# Editing a minibinder against a nuclear transport factor 2 family protein

The target was a nuclear transport factor 2 family protein from *Glaciibacter flavus*.

Target sequence: MATGSDTTGGTTGDDTTGATSAEEIARAFSSHRFEAALSHFADDVIWTLVGASDPVVGRDAVRTVCASTAKDLANATTEFQRFRTVVGEDSVAVDSLARYTDPSGKVSVVASCDIYDFAEGLVTEIVSYTVEVFE

Starting binder: MEGLSDREQLRILQSVHLASPEQREEIYRRLGEKYGVSAEEVKEFLEDAKKEFGFRYLFVTNAQ

The two are predicted to dock like this:
């Protein structure tokens, strides 16, 4: 075994567990690798962006928002200046600081905390707090 | 669309971003009726607003 996952769960393969961990799912979604994460979302997932008027309800609705976000960011540069997790029993928090540069050179810096709840290996809820930081 | 503050424009942009395609069309129609312009004119106004605000509409949650 040349390499293995640093996370253990349900398994395929010899002596490594290749299953996607809760932490890996959360990292993927919070770093805009949306489709990798979405395959591990419950059908009835609820994504609350604190301060927004309504949550995003259902995996299909989340996918639609994520596709729109990916399209908007396609020509932007995203630099994660901080990206770390806090891992609980059935939850993960992702603490990030992202610097976005749009095609015109306009910069936005955003600190985020995305809190994920899991049941049976699937994301059931996400609560996101975001704060724009001015540098 | 007269007199909308930056805060109101960002809230509308975020609502549109989070909405389904069907909900977006309803937002445009309601705003068009409110401001006496077509839904297409609302779309154009909001596209211009997106250029002005960059990615802030993705992150308006701390605008309180």
């Amino acid at each position: 075994m040349a390499t293995g996952s640093d996370t253990t769960g349900g398994t395929t393969g010899d002596d490594t567990t290749g299953a996607t961990s809760a932490e890996e799912i959360a990292r993927a979604f919070s770093s805009h690798r949306f489709e990798a994460a979405l395959s591990h979302f419950a059908d009835d997932v609820i994504w609350t962006l604190v301060g927004a008027s309504d949550p995003v309800v259902g995996r299909d609705a989340v996918r639609t928002v994520c596709a729109s976000t990916a399209k908007d960011l396609a020509n932007a540069t995203t630099e994660f200046q901080r990206f770390r997790t806090v891992v609980g029993e059935d939850s993960v928090a992702v603490d990030s600081l992202a610097r976005y540069t749009d095609p015109s050179g306009k910069v936005s810096v955003v600190a985020s905390c995305d809190i994920y709840d899991f049941a049976e290996g699937l994301v059931t809820e996400i609560v996101s707090y975001t704060v724009e930081v001015f540098e | 669309m007269e007199g909308l503050s930056d805060r109101e424009q960002l809230r509308i942009l975020q609502s549109v971003h989070l909405a389904s395609p069907e909900q977006r069309e309803e937002i445009y129609r309601r705003l068009g009726e409110k401001y006496g312009v077509s839904a297409e004119e609302v779309k154009e106004f909001l596209e211009d607003a997106k250029k002005e605000f960059g990615f802030r509409y993705l992150f308006v949650t701390n605008a309180q």

Every structure and binding outcome described here was computed rather than measured.

## Round 1: S20T

The S20T edit was classed as affinity-neutral in the prediction. Binder S20, in a loop, had no steady target contact, and threonine only grazed target A61. The starting design remained the template, the best design so far and the basis for the next edit.

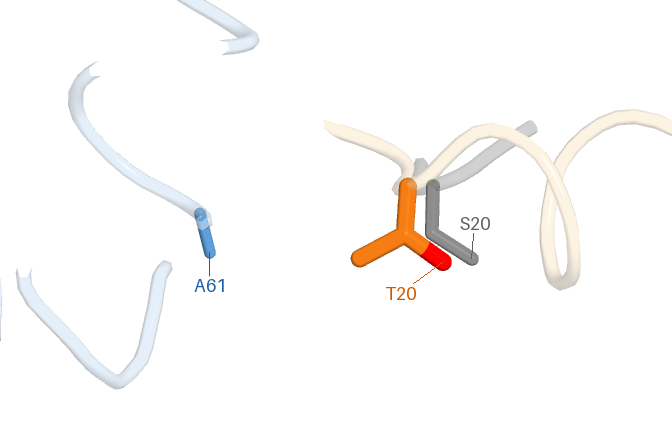
S20T beside target A61, with the old side chain gray, the new one orange and the target's residues blue. Only one of the repeated predictions is pictured each time, with dashes for its possible hydrogen bonds; the text counts only contacts that most of the models share.

## Round 2: F55I

The F55I variant's predicted engagement with the target intensified. In the binder's C-terminal loop, phenylalanine had lain against target D72, L73, A76, Y100 and D102, whereas isoleucine met only D72 and Y100. The smaller, branched side chain may have fitted more comfortably, although the contacts alone did not explain the gain. F55I entered the template.

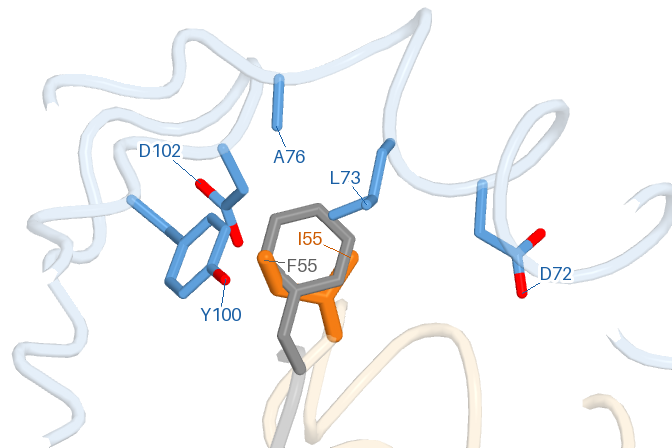
F55I among target D72, L73, A76, Y100 and D102.

## Round 3: H17K

H17K was predicted to render the binder far less potent than the template. In the binder's first helix, H17 had rested against target S68 and T69 and hydrogen-bonded to T69. With lysine, no reliable binding arrangement emerged, suggesting that a flexible, charged chain could not replace the compact ring. The edit was dropped.

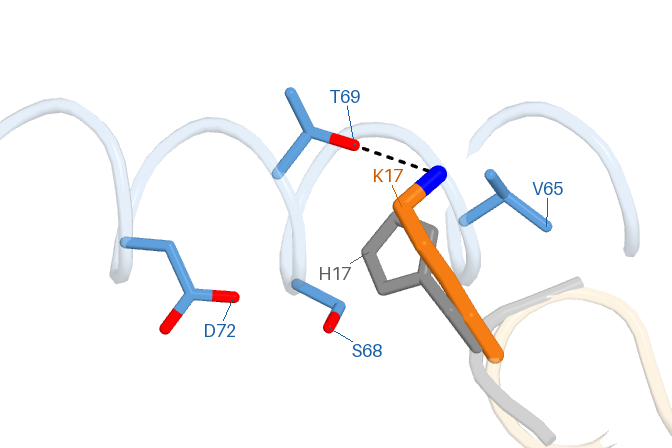
H17K near target V65, S68, T69 and D72.

## Round 4: K50R and L58S

Engineered into the template, K50R and L58S greatly loosened predicted binding. Binder K50, in the third helix, had formed a salt bridge with target D72, while binder loop residue L58 had touched target T69 and L73. The variant could not be placed with confidence and was discarded. Losing leucine's nonpolar bulk was a plausible cause, but neither edit was tested alone.

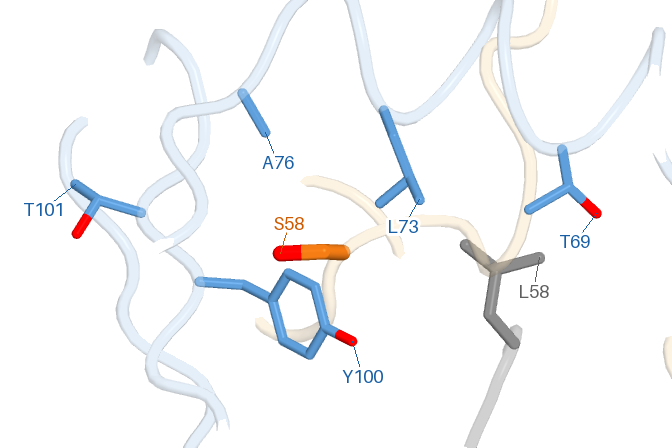
L58S laid onto the template's pose, near target T69, L73 and Y100.

## Round 5: R11P and L18Q

The short version for R11P and L18Q: much worse predicted binding. In the first helix, binder R11 had brushed target G51, and proline brushed S53 instead. Binder L18 had packed against target L49 and V56, whereas glutamine met V56 and V65. Proline may have disturbed the helix, and a polar amide may have suited these nonpolar neighbours poorly. The template stood.

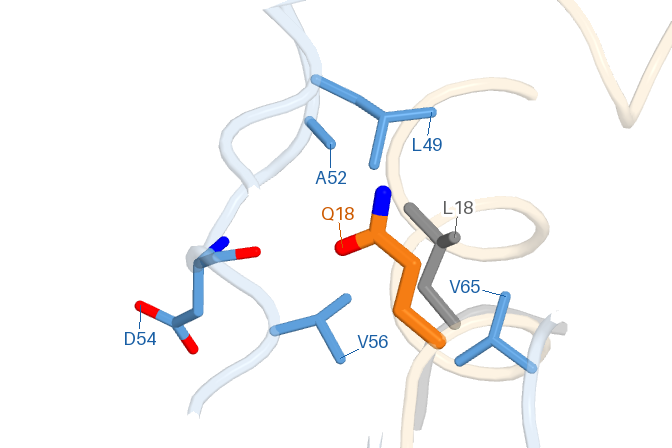
L18Q beside target L49, V56 and V65.

## Round 6: H17E, E52R and R56K

The combination of H17E, E52R and R56K was classed as strongly affinity-reducing in the prediction. In the template, binder H17 had hydrogen-bonded to target T69, binder E52 in the third helix had grazed target K106, and binder loop residue R56 had formed a salt bridge with target E132. The variant had no dependable pose and was set aside. Given round 3, losing histidine was a likely contributor.

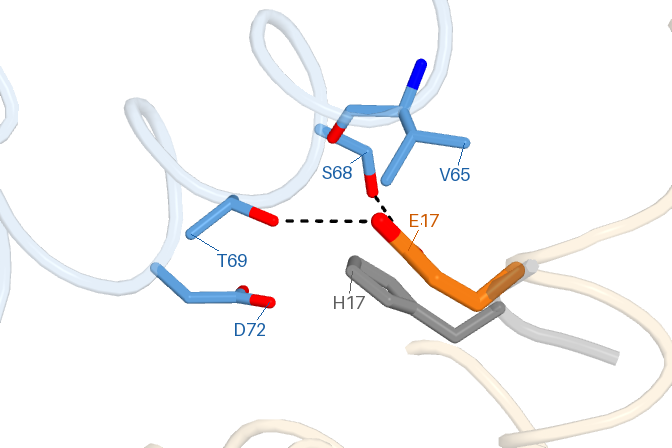
H17E near target S68, T69 and D72.

## Round 7: L18K and F59E

With L18K and F59E, predicted engagement faded sharply. Binder L18 had covered target L49 and V56, and binder loop residue F59 had lain against target strand residues Y100 and V110. Charges at these largely nonpolar patches were probably costly, though the pose was too uncertain to show new contacts. Neither edit was kept.

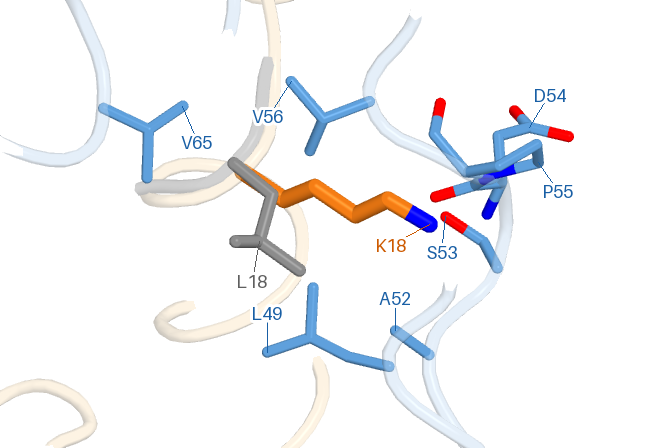
L18K laid onto the template's pose, near target L49, V56 and V65.

## Round 8: R56L, F59H and N62R

R56L, F59H and N62R rendered the binder far less potent in the model. These loop edits removed the charge paired with target E132, put a more polar ring where binder F59 had met target Y100 and V110, and enlarged the residue beside target G51. No trustworthy pose emerged, and their effects could not be separated. The template was unchanged.

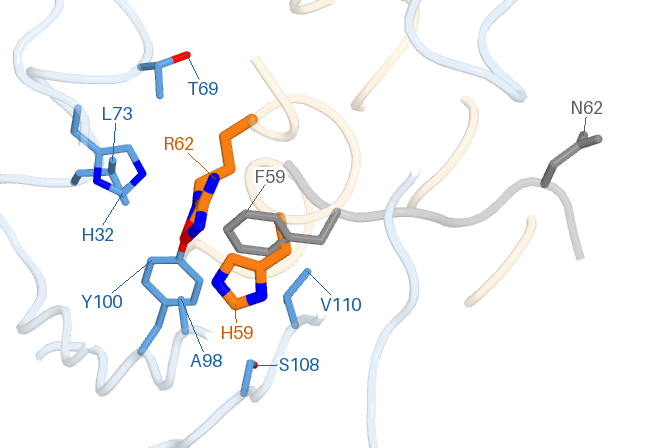
F59H and N62R, with target residues including L73, Y100 and V110.

## Round 9: R24K

Built into the template, R24K preserved predicted binding. Neither side chain at this second-helix position held a steady target contact, and the positive charge was conserved. The edit was not adopted.

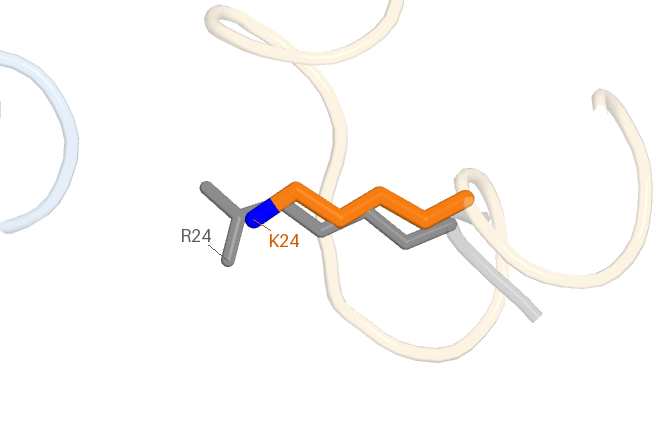
R24K, with no target residue close enough to be drawn.

## Round 10: S20D and I55F

In brief, S20D with I55F gave worse predicted binding. Binder position 20 still lacked a steady contact. The restored phenylalanine met target D72, L73, A76 and D102, but lost isoleucine's contact with Y100. Although packing increased elsewhere too, the result agreed with round 2 in favoring isoleucine, and the template was retained.

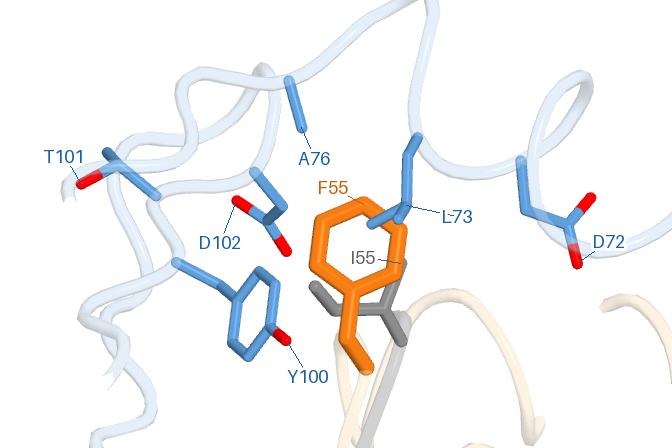
I55F among target D72, L73, A76, Y100 and D102.

## Round 11: K43E

K43E was classed as neutral for predicted affinity. Neither lysine nor glutamate at this third-helix position steadily touched the target, which probably explained why reversing the charge mattered little. The template stayed as it was.

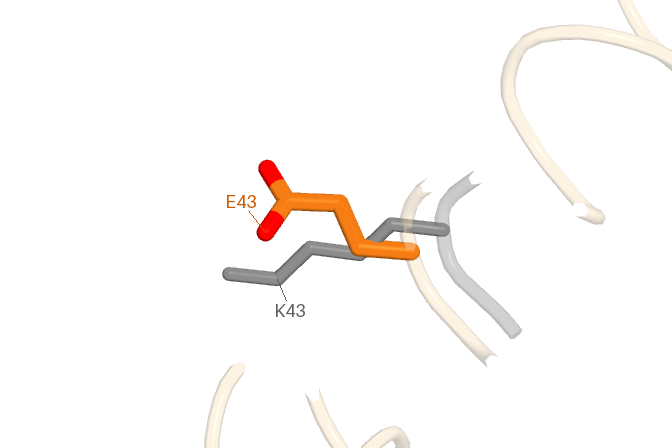
K43E, with no target residue near enough to appear.

## Round 12: S15D and Y57A

With S15D and Y57A, modelled engagement intensified. Binder S15, in the first helix, had only skimmed target loop residue S53. Aspartate, a good hydrogen-bond acceptor, bonded to both its backbone and its side chain. In the binder's loop, Y57A gave up a hydrogen bond to target D72, and binder L58 replaced I55 in packing against D72. The new bonds plausibly drove the gain, but neither edit was isolated. Both joined the template.

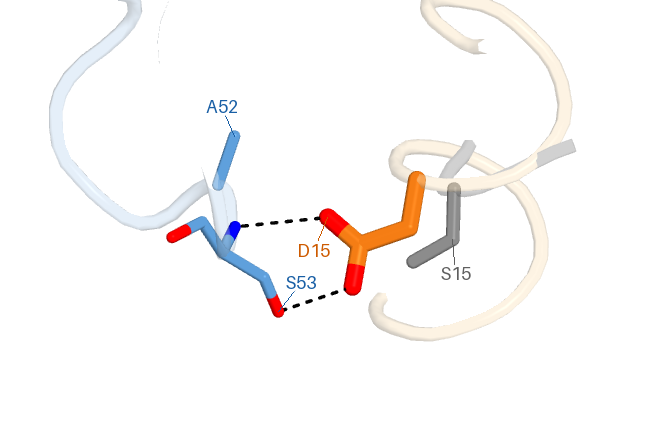
S15D beside target A52 and S53.

## Round 13: E26R

E26R was predicted to leave the binder about as potent as the template. This second-helix position had no lasting target contact with either charge. The edit was not carried forward.

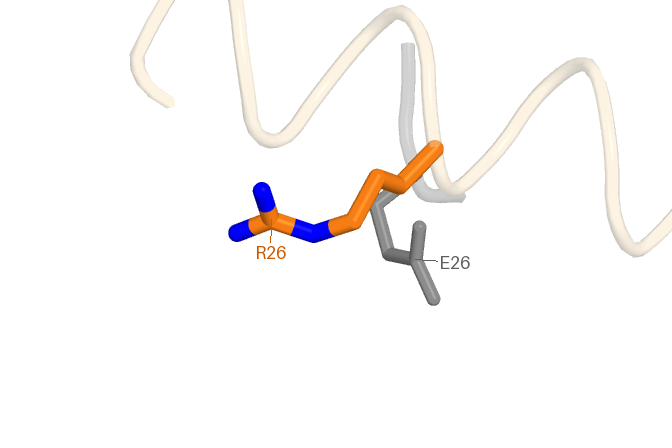
E26R, with no target residue within drawing range.

## Round 14: Q9L, K43E and E47K

Introduced together, Q9L, K43E and E47K tightened predicted binding. None of these positions, in the first and third helices, steadily contacted the target before or after. In the binder's loop, however, V60 gained packing against target L49, and binder T61 against target T130 and V131. The effect was presumably indirect, and the contacts did not reveal its origin. K43E alone had been neutral in an earlier template. All three edits were kept.

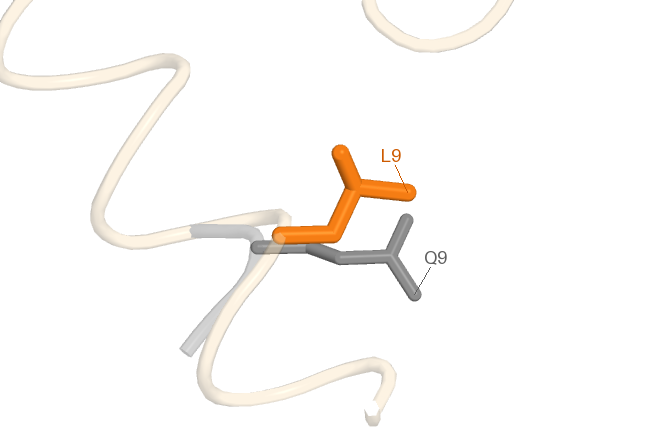
Q9L, with no target residue close enough to be shown.

## Round 15: R11N, I55W and N62D

The short version for R11N, I55W and N62D: far worse expected binding. Binder R11 had hydrogen-bonded to the backbone of target G51 and leaned on A52, contacts that the shorter asparagine lost. Tryptophan at binder position 55 kept target D102 but exchanged Y100 for A76, perhaps because of its bulk. Binder position 62 made only glancing contacts either way, while binder T61 lost target V131 and E132. Any of these changes could have contributed, and the template was retained.

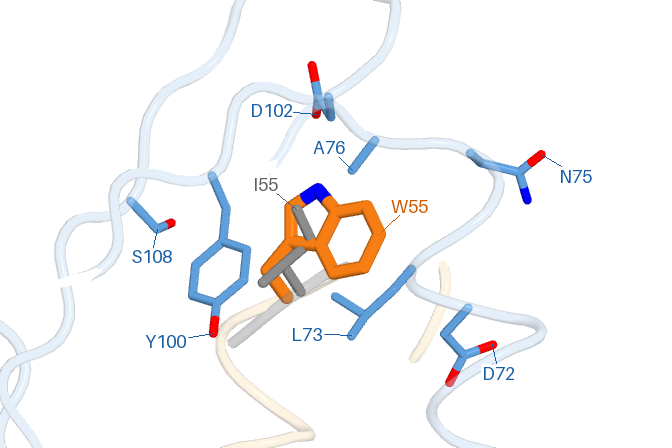
I55W near target A76, Y100 and D102.

## Round 16: L18Y, L58F and V60F

The set L18Y, L58F and V60F was classed as affinity-reducing in the prediction. Binder Y18 kept target L49 and V56 and also reached W47 and V65. However, binder F58 lost target L73, and binder F60 lost target L49. Aromatic rings may have fitted less well than aliphatic side chains at one or more sites. None was adopted.

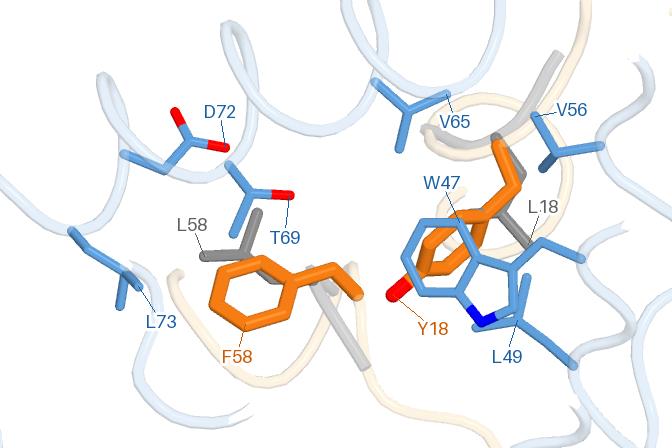
L18Y and L58F with target W47, L49, V56, V65, D72 and L73.

## Round 17: I55V and T61M

With I55V and T61M, predicted engagement faded. The shorter valine kept target Y100 but no longer reached D102. Methionine retained threonine's contacts with target T130, V131 and E132 and added V110. Valine may have been too small, or methionine too flexible. Neither edit was kept.

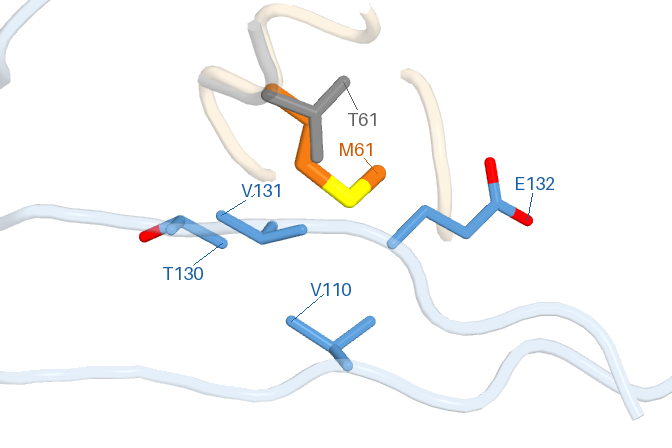
T61M beside target V110, T130, V131 and E132.

## The final design

The best design was the template from round 14, carrying Q9L, S15D, K43E, E47K, F55I and Y57A. It was predicted to bind far better than the starting design, with a confidently modelled interface.

Final binder: MEGLSDRELLRILQDVHLASPEQREEIYRRLGEKYGVSAEEVEEFLKDAKKEFGIRALFVTNAQ

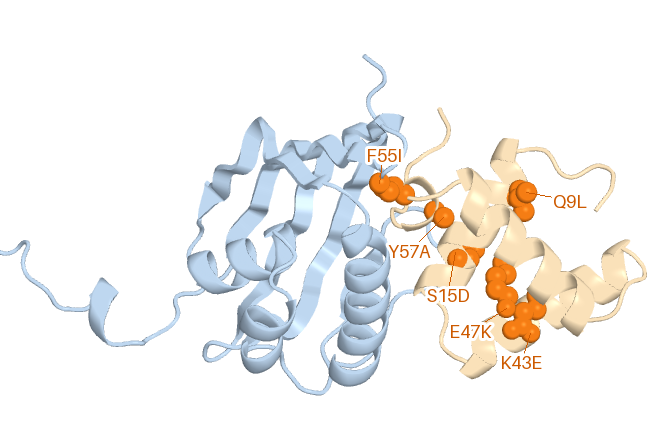
The final complex, with the target pale blue, the binder pale orange and side chains that differ from the start as orange spheres.

## What this target wants from a binder

Along the binder's first helix, the predictions favored histidine at 17 against target S68 and T69, a preference supported by a single edit. Combined edits pointed to a long hydrogen-bond donor, arginine, at 11 for the backbone of target G51, aspartate at 15 for target S53, and leucine at 18 for target L49 and V56.

In the binder's C-terminal loop, they favored a medium-sized, branched isoleucine at 55 against target Y100 and D102. The best design also set binder L58 on target D72 and L73, binder F59 on target L73, Y100 and V110, binder V60 on target L49, G51 and A52, and binder T61 along target T130 to E132. Binder K50 and R56 supplied positive partners for target D72 and E132.

The predictions disfavored replacing binder H17 with a charged residue. They also went against variants with polar or charged groups at binder positions 18, 58 or 59, proline in the first helix, or aromatic rings in place of aliphatic contacts, although most of that evidence came from combined edits. Touching more of the target did not reliably improve predicted binding, and side-chain fit appeared to matter more.